Tuning a minibinder against a Streptomyces ferredoxin

An arginine at the end of a helix stands out at this site, offering a charge, a long side chain to lie against and backbone groups for hydrogen bonding. It belongs to a ferredoxin from an unclassified Streptomyces, possibly just one domain of it.

Target: MSGRSAGLGTVDVLALLPLPALDGLSQERVRGAACIWCDTRLDTATAVDLGERRHRRLDGHYSTFPRACPACVREAAIRAIRDHPGMCEQCTDDASHCDVRAALEHLAREGR

Starting 78-residue minibinder: NNITKKDIKKIKKYIDKIIEIEDDKEFYEFFKDNYKYFKKVYDNLDKLKEEGLLSPSNVAYLKNSFELGEELKKKYNQ

Co-folded model of the target and the binder:
Amino acid sequence: MSGRSAGLGTVDVLALLPLPALDGLSQERVRGAACIWCDTRLDTATAVDLGERRHRRLDGHYSTFPRACPACVREAAIRAIRDHPGMCEQCTDDASHCDVRAALEHLAREGR
Amino acid sequence: NNITKKDIKKIKKYIDKIIEIEDDKEFYEFFKDNYKYFKKVYDNLDKLKEEGLLSPSNVAYLKNSFELGEELKKKYNQ
């Protein structure tokens, strides 16, 4: 259906990276003032936005907007690459043509 | 009522300021003091997203921040 080249540069694998459980995290990490993984302080110039994450609690939903430093994004991307093939039909059939895998590989190199 | 590319830098600085505010009452005071700008940004979020000037995450964050400010207005009667 999509004729808009939505797949070019629009695969948002940052939003797919697994995050630590919210329980026990400092408010700075939950709020995005500090890296979700290593707790280093961030600003908009240095931070990588990990995308809106919606969470279910009891009778409602809420959103967090986690951020991270590029070094931790690279490490998370490496972990995601390791785990990706077992969860992706494209990678099972033909790993060389998986857009998600390619985007994760870019993150693993660049951190953003 | 238009937002220019020069405004993007200011919007990102607002995001940094908002992120550093832990307390809802403190956030509401900042929101109240800057209401015109919050509203201007809010009214243009779809355009900014469509033009690629702000990331979807930044757009969602600013939308949620405005909605929180409006909800806190009801709580604080200010």

That arginine is the target's R31. The binder's helix 1 and the following loop run past it and target residues R41, D43, T44 and R67, while helix 3 rests on the target's G51 and F65. All structures and effects on binding here are computational predictions of the interface, with nothing measured. Mutations always refer to the binder, and the starting design is the first running best.

(1) N58V+Y61W underperforms the starting design in silico. Both positions are in helix 3, where N58 grazes the target's D49 and Y61 rests against its F65. The variant has no reliable pose, so its contacts can't be read. Tryptophan may be too bulky, but the valine could equally be responsible.

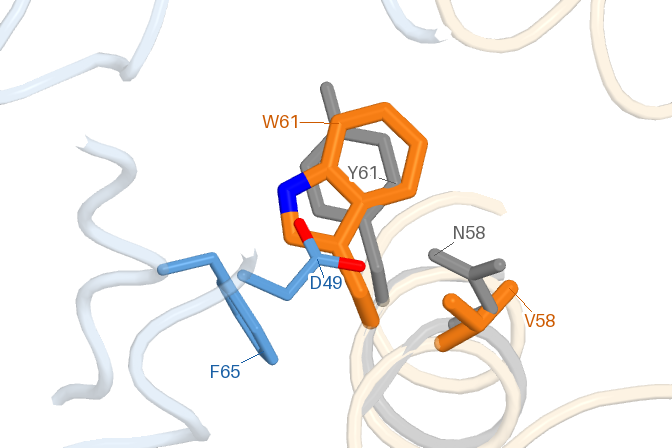
N58V+Y61W overlaid on the earlier pose near target D49 and F65, with old side chains gray, new ones orange and target residues blue. These views use one predicted model apiece and draw its polar contacts as dashes; the text follows the consensus of the predictions, so the two can differ.

(2) E20P+N64F also scores below the start. E20 in helix 1 forms a salt bridge with the target's R41, and N64 in helix 3 only brushes target E52, S63 and F65. The variant isn't placed with confidence. Proline could distort the helix, though its effect can't be separated from the phenylalanine's.

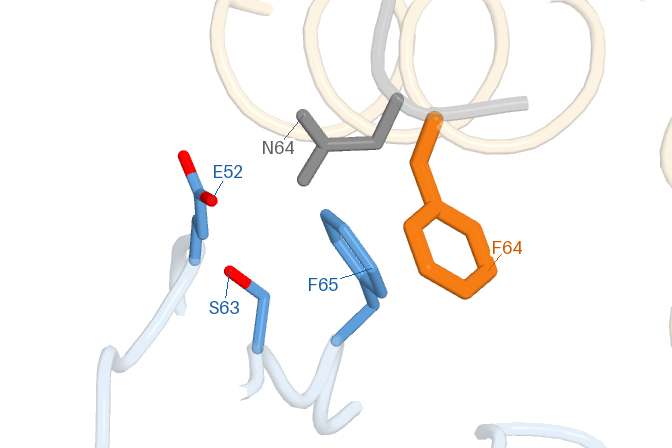
N64F beside target E52, S63 and F65.

(3) With E22L+S57N, the design underperforms the running best. Loop residue E22 has a salt bridge to the target's R31 but also sits near the like-charged target E28, and S57 in helix 3 touches target G51. No dependable pose emerges to show which replacement hurts.

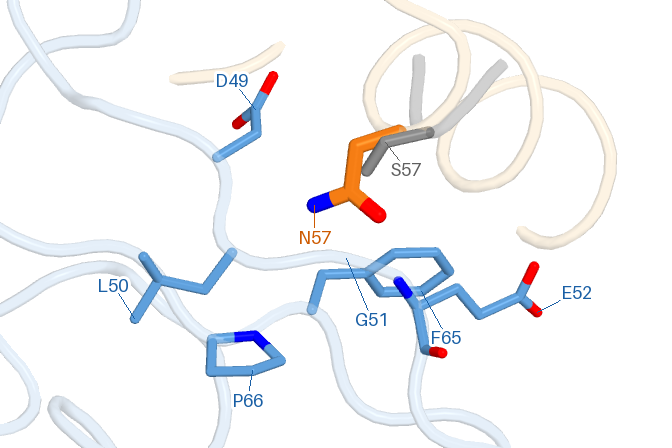
S57N among target D49, G51, E52 and F65.

(4) D16S+I21G scores below the running best. D16 in helix 1 is well connected: it lies against target D43 and T44, hydrogen-bonds to the T44 side chain and backbone, and pairs with target R67. I21 just skims target R31. Serine may be too short to keep that network, or glycine may loosen the loop, but the pose is too uncertain to tell.

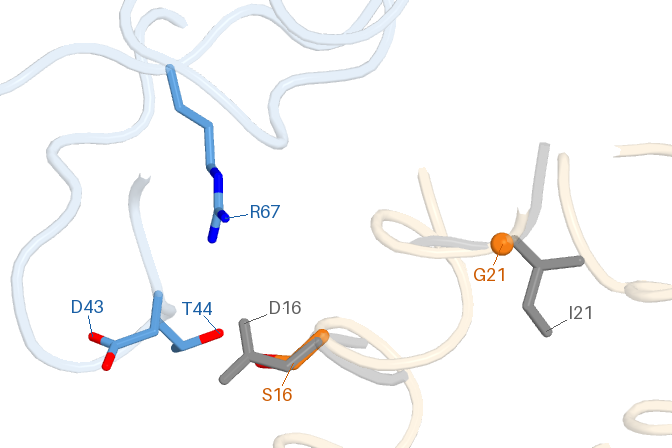
D16S+I21G overlaid on the earlier pose, with target D43, T44 and R67.

(5) E20K, a single mutation, underperforms in silico. It puts a positive side chain where glutamate paired with the target's R41, and the model no longer settles on a pose. Repulsion from that arginine is a reasonable inference.

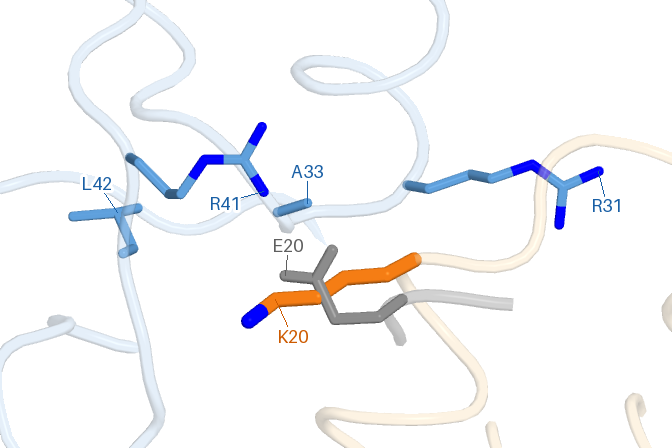
E20K near target R31, A33 and R41.

(6) I19H+S55R outperforms the start and becomes the running best. In helix 1, I19 lay against target R31 and A33, with a hydrogen bond from its own backbone to R31. Histidine keeps that bond, adds one to the R31 backbone, and fits against target G32, F65 and R67. In the loop before helix 3, R55 turns a glancing contact with target D49 into a salt bridge. Either could explain the gain.

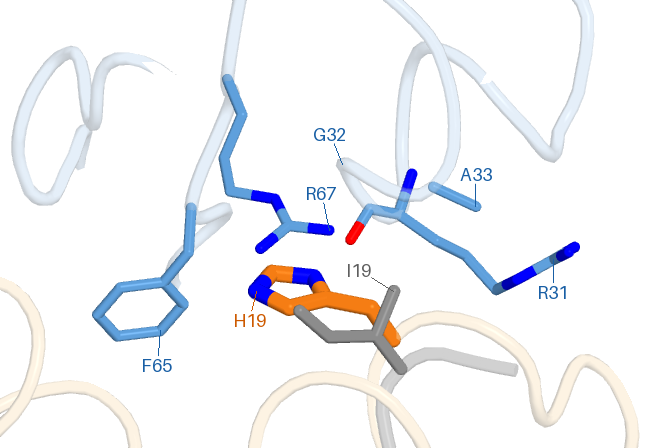
I19H among target R31, G32, A33, F65 and R67.

(7) R55S scores above that design and takes over as the running best. The salt bridge to target D49 disappears, while binder S57 now touches D49 and binder I15 meets target T44. These shifts don't clearly explain the gain. Since the reversion leaves I19H as the only difference from the start, it does show that histidine helps alone, probably because its ring can both pack and hydrogen-bond.

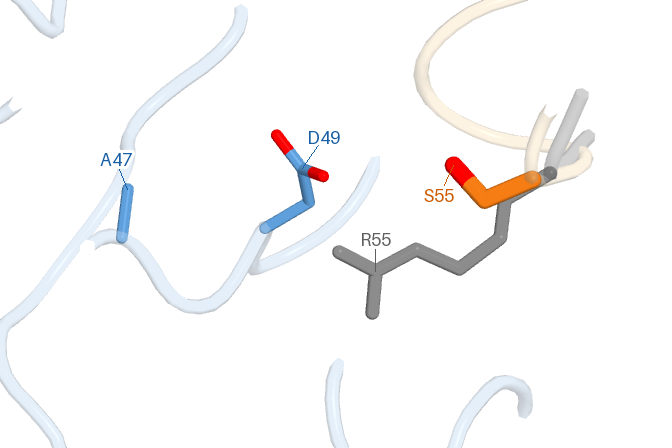
R55S beside target A47 and D49.

(8) D16H+Y61M scores far below the running best. Histidine removes the carboxylate that engages target T44 and R67, and methionine removes the aromatic ring against target F65. With no trustworthy pose, the drop can't be assigned to either.

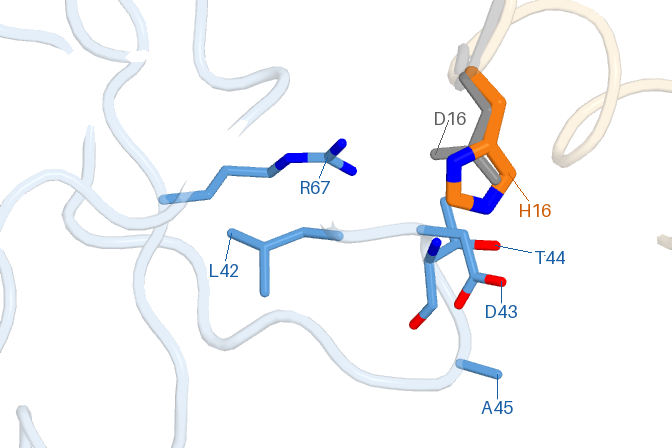
D16H overlaid on the earlier pose near target D43, T44 and R67.

(9) E22R+S57A underperforms by a wide margin. E22 lies against target Q27 and R31 and pairs with the latter, so an arginine here might be repelled. Alanine also removes the hydroxyl from S57, next to target D49. The variant's placement is uncertain, leaving both explanations open.

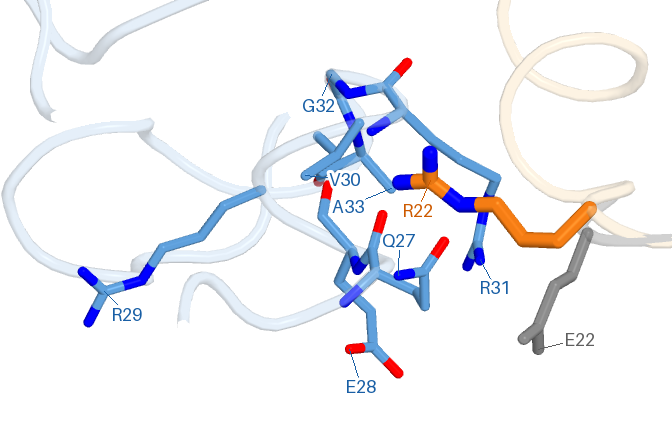
E22R overlaid on the earlier pose near target Q27, E28 and R31.

(10) For H19N+N64W, the result is far below the running best. H19 bonds to the target's R31 backbone and contacts its G32 and R67, while N64 now rests on target F65. Asparagine may fill the histidine's space poorly, or tryptophan may crowd F65, but there is no reliable pose to check.

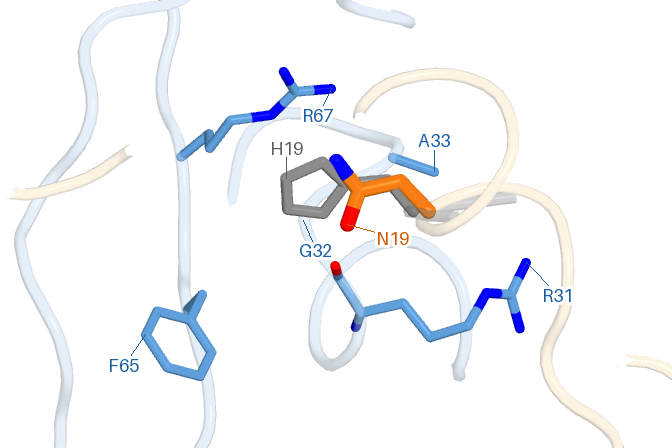
H19N overlaid on the earlier pose near target R31, G32 and R67.

(11) H19T+S57V heavily underperforms too, again without a convincing pose. Threonine probably lacks histidine's reach toward the target's R31 backbone, and valine puts a nonpolar group by target D49. Both are beta-branched, which helices tend to disfavor.

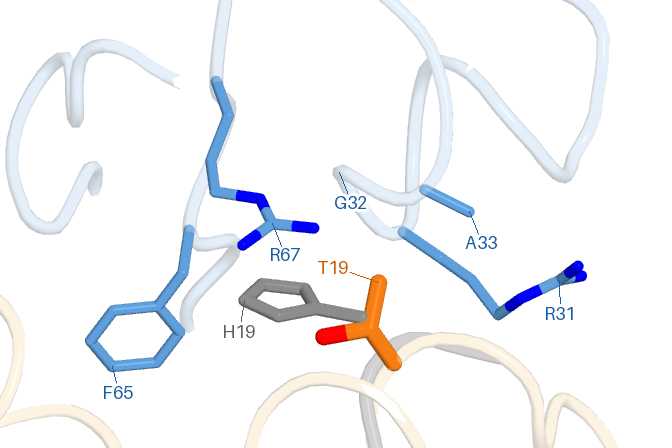
H19T overlaid on the earlier pose near target R31, G32 and R67.

(12) E22L+Y61F outperforms the running best and replaces it. Leucine gives up the salt bridge to target R31 but lies against target Q27, E28 and R31, plausibly covering their aliphatic portions without bringing a charge near E28. The backbones of binder I18 and I21 now hydrogen-bond to R31, in place of the backbone of H19. F61 keeps the contact with target F65.

The credit can't be divided. E22L also appeared in variant 3, so that loss may reflect S57N or the earlier background.

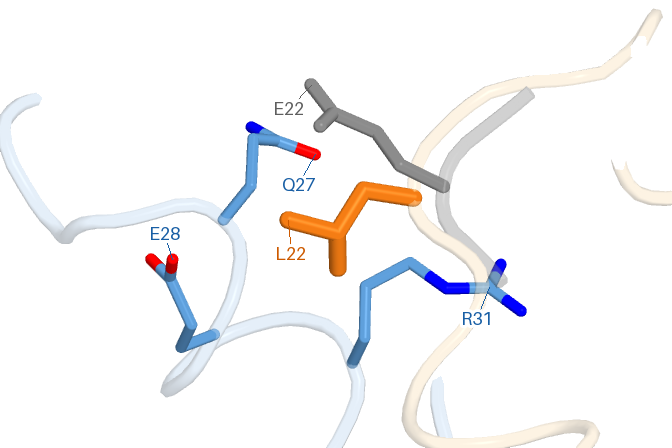
E22L beside target Q27, E28 and R31.

(13) D16N+H19L lands far below the new running best. It takes away both the charge that pairs with target R67 and the histidine side chain that bonds to the target's R31 backbone. No pose is predicted with confidence.

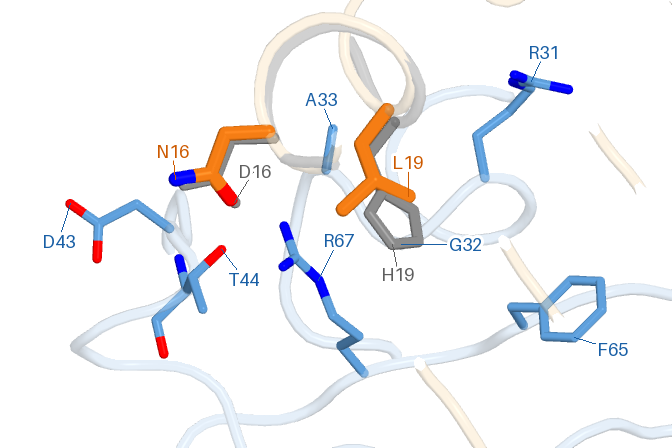
D16N+H19L overlaid on the earlier pose near target R31, D43, T44 and R67.

(14) H19L+S65Q underperforms in silico. Leucine sits much as the original isoleucine did, against target R31 and A33, losing histidine's bond to the R31 backbone and its contacts with target G32 and R67. The binder's E20 also loses its salt bridge, although its S55 gains a hydrogen bond to target D49. Binder position 65 makes no steady contact before or after, so H19L is the likelier cause.

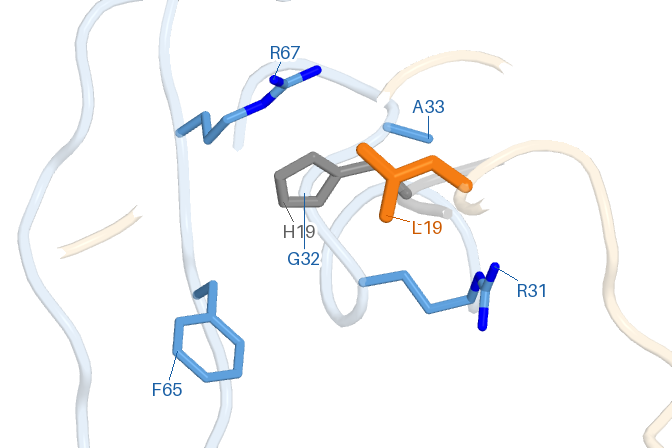
H19L among target R31, G32, A33 and R67.

(15) D16N+N64I scores about level with the running best and isn't carried forward. N16 loses the hydrogen bonds to target T44 and trades the salt bridge with target R67 for a hydrogen bond, but no longer sets a negative charge beside target D43. I64 stays on target F65, joined by binder H19 and A60. These effects may offset one another, and they suggest D16N alone doesn't explain variant 13.

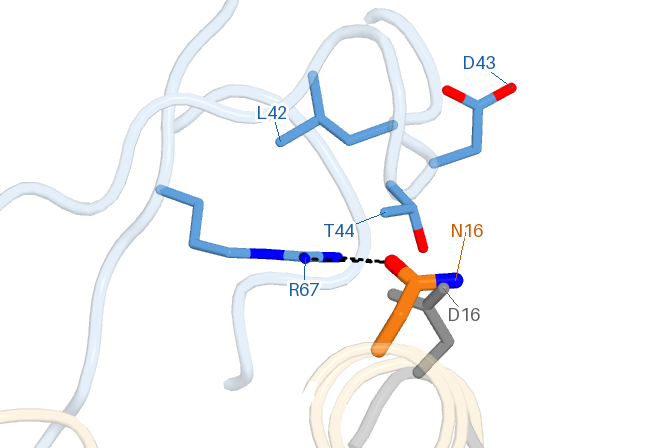
D16N near target D43, T44 and R67.

(16) E20A makes no appreciable difference, and the running best stands. Alanine loses the salt bridge to target R41 and only grazes target A33, while binder H19 picks up target F65. The bridge therefore looks dispensable here, which suggests that E20K suffered from the added positive side chain.

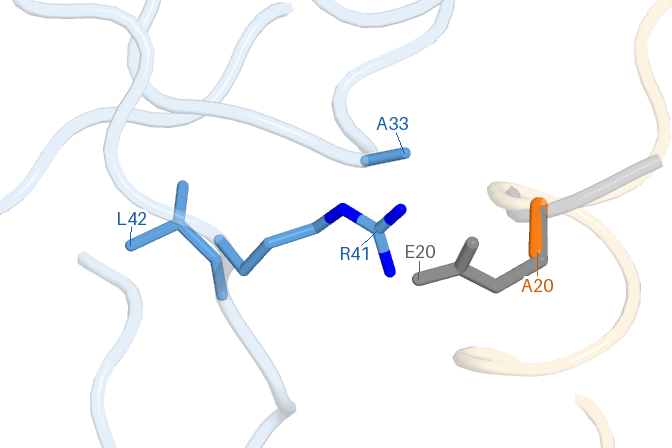
E20A near target A33 and R41.

The overall best is variant 12, carrying I19H+E22L+Y61F. It scores far above the start, with a confidently predicted interface.

Final design: NNITKKDIKKIKKYIDKIHEILDDKEFYEFFKDNYKYFKKVYDNLDKLKEEGLLSPSNVAFLKNSFELGEELKKKYNQ

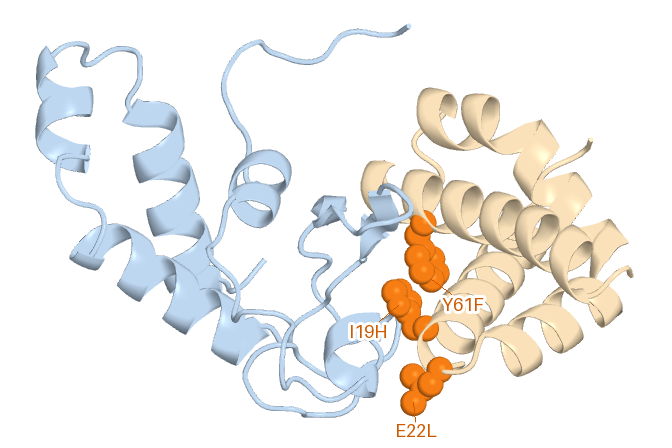
The final complex, with the target pale blue, the binder pale orange and side chains that differ from the start as orange spheres.

So what does this target want? The predictions favor a binder that surrounds the target's R31 with hydrogen bonds and packing. Histidine at binder position 19 has the clearest support, bonding to the R31 backbone while touching target G32 and R67. Leucine at 22 and phenylalanine at 61 are favored as a pair, one along target Q27, E28 and R31, the other on target F65. Binder position 16 suits aspartate, which engages target T44 and R67, though asparagine is tolerated alongside N64I. Binder K12 on target T44, S57 on target D49 and N64 on target F65 complete the interface.

Salt bridges are not automatically rewarded: the predictions prefer serine to arginine at binder position 55 and accept alanine at 20, where lysine should be avoided. Replacing H19 or S57, or adding proline at 20, arginine at 22 or large aromatics at 64, also looks risky, though that evidence comes only from paired mutations.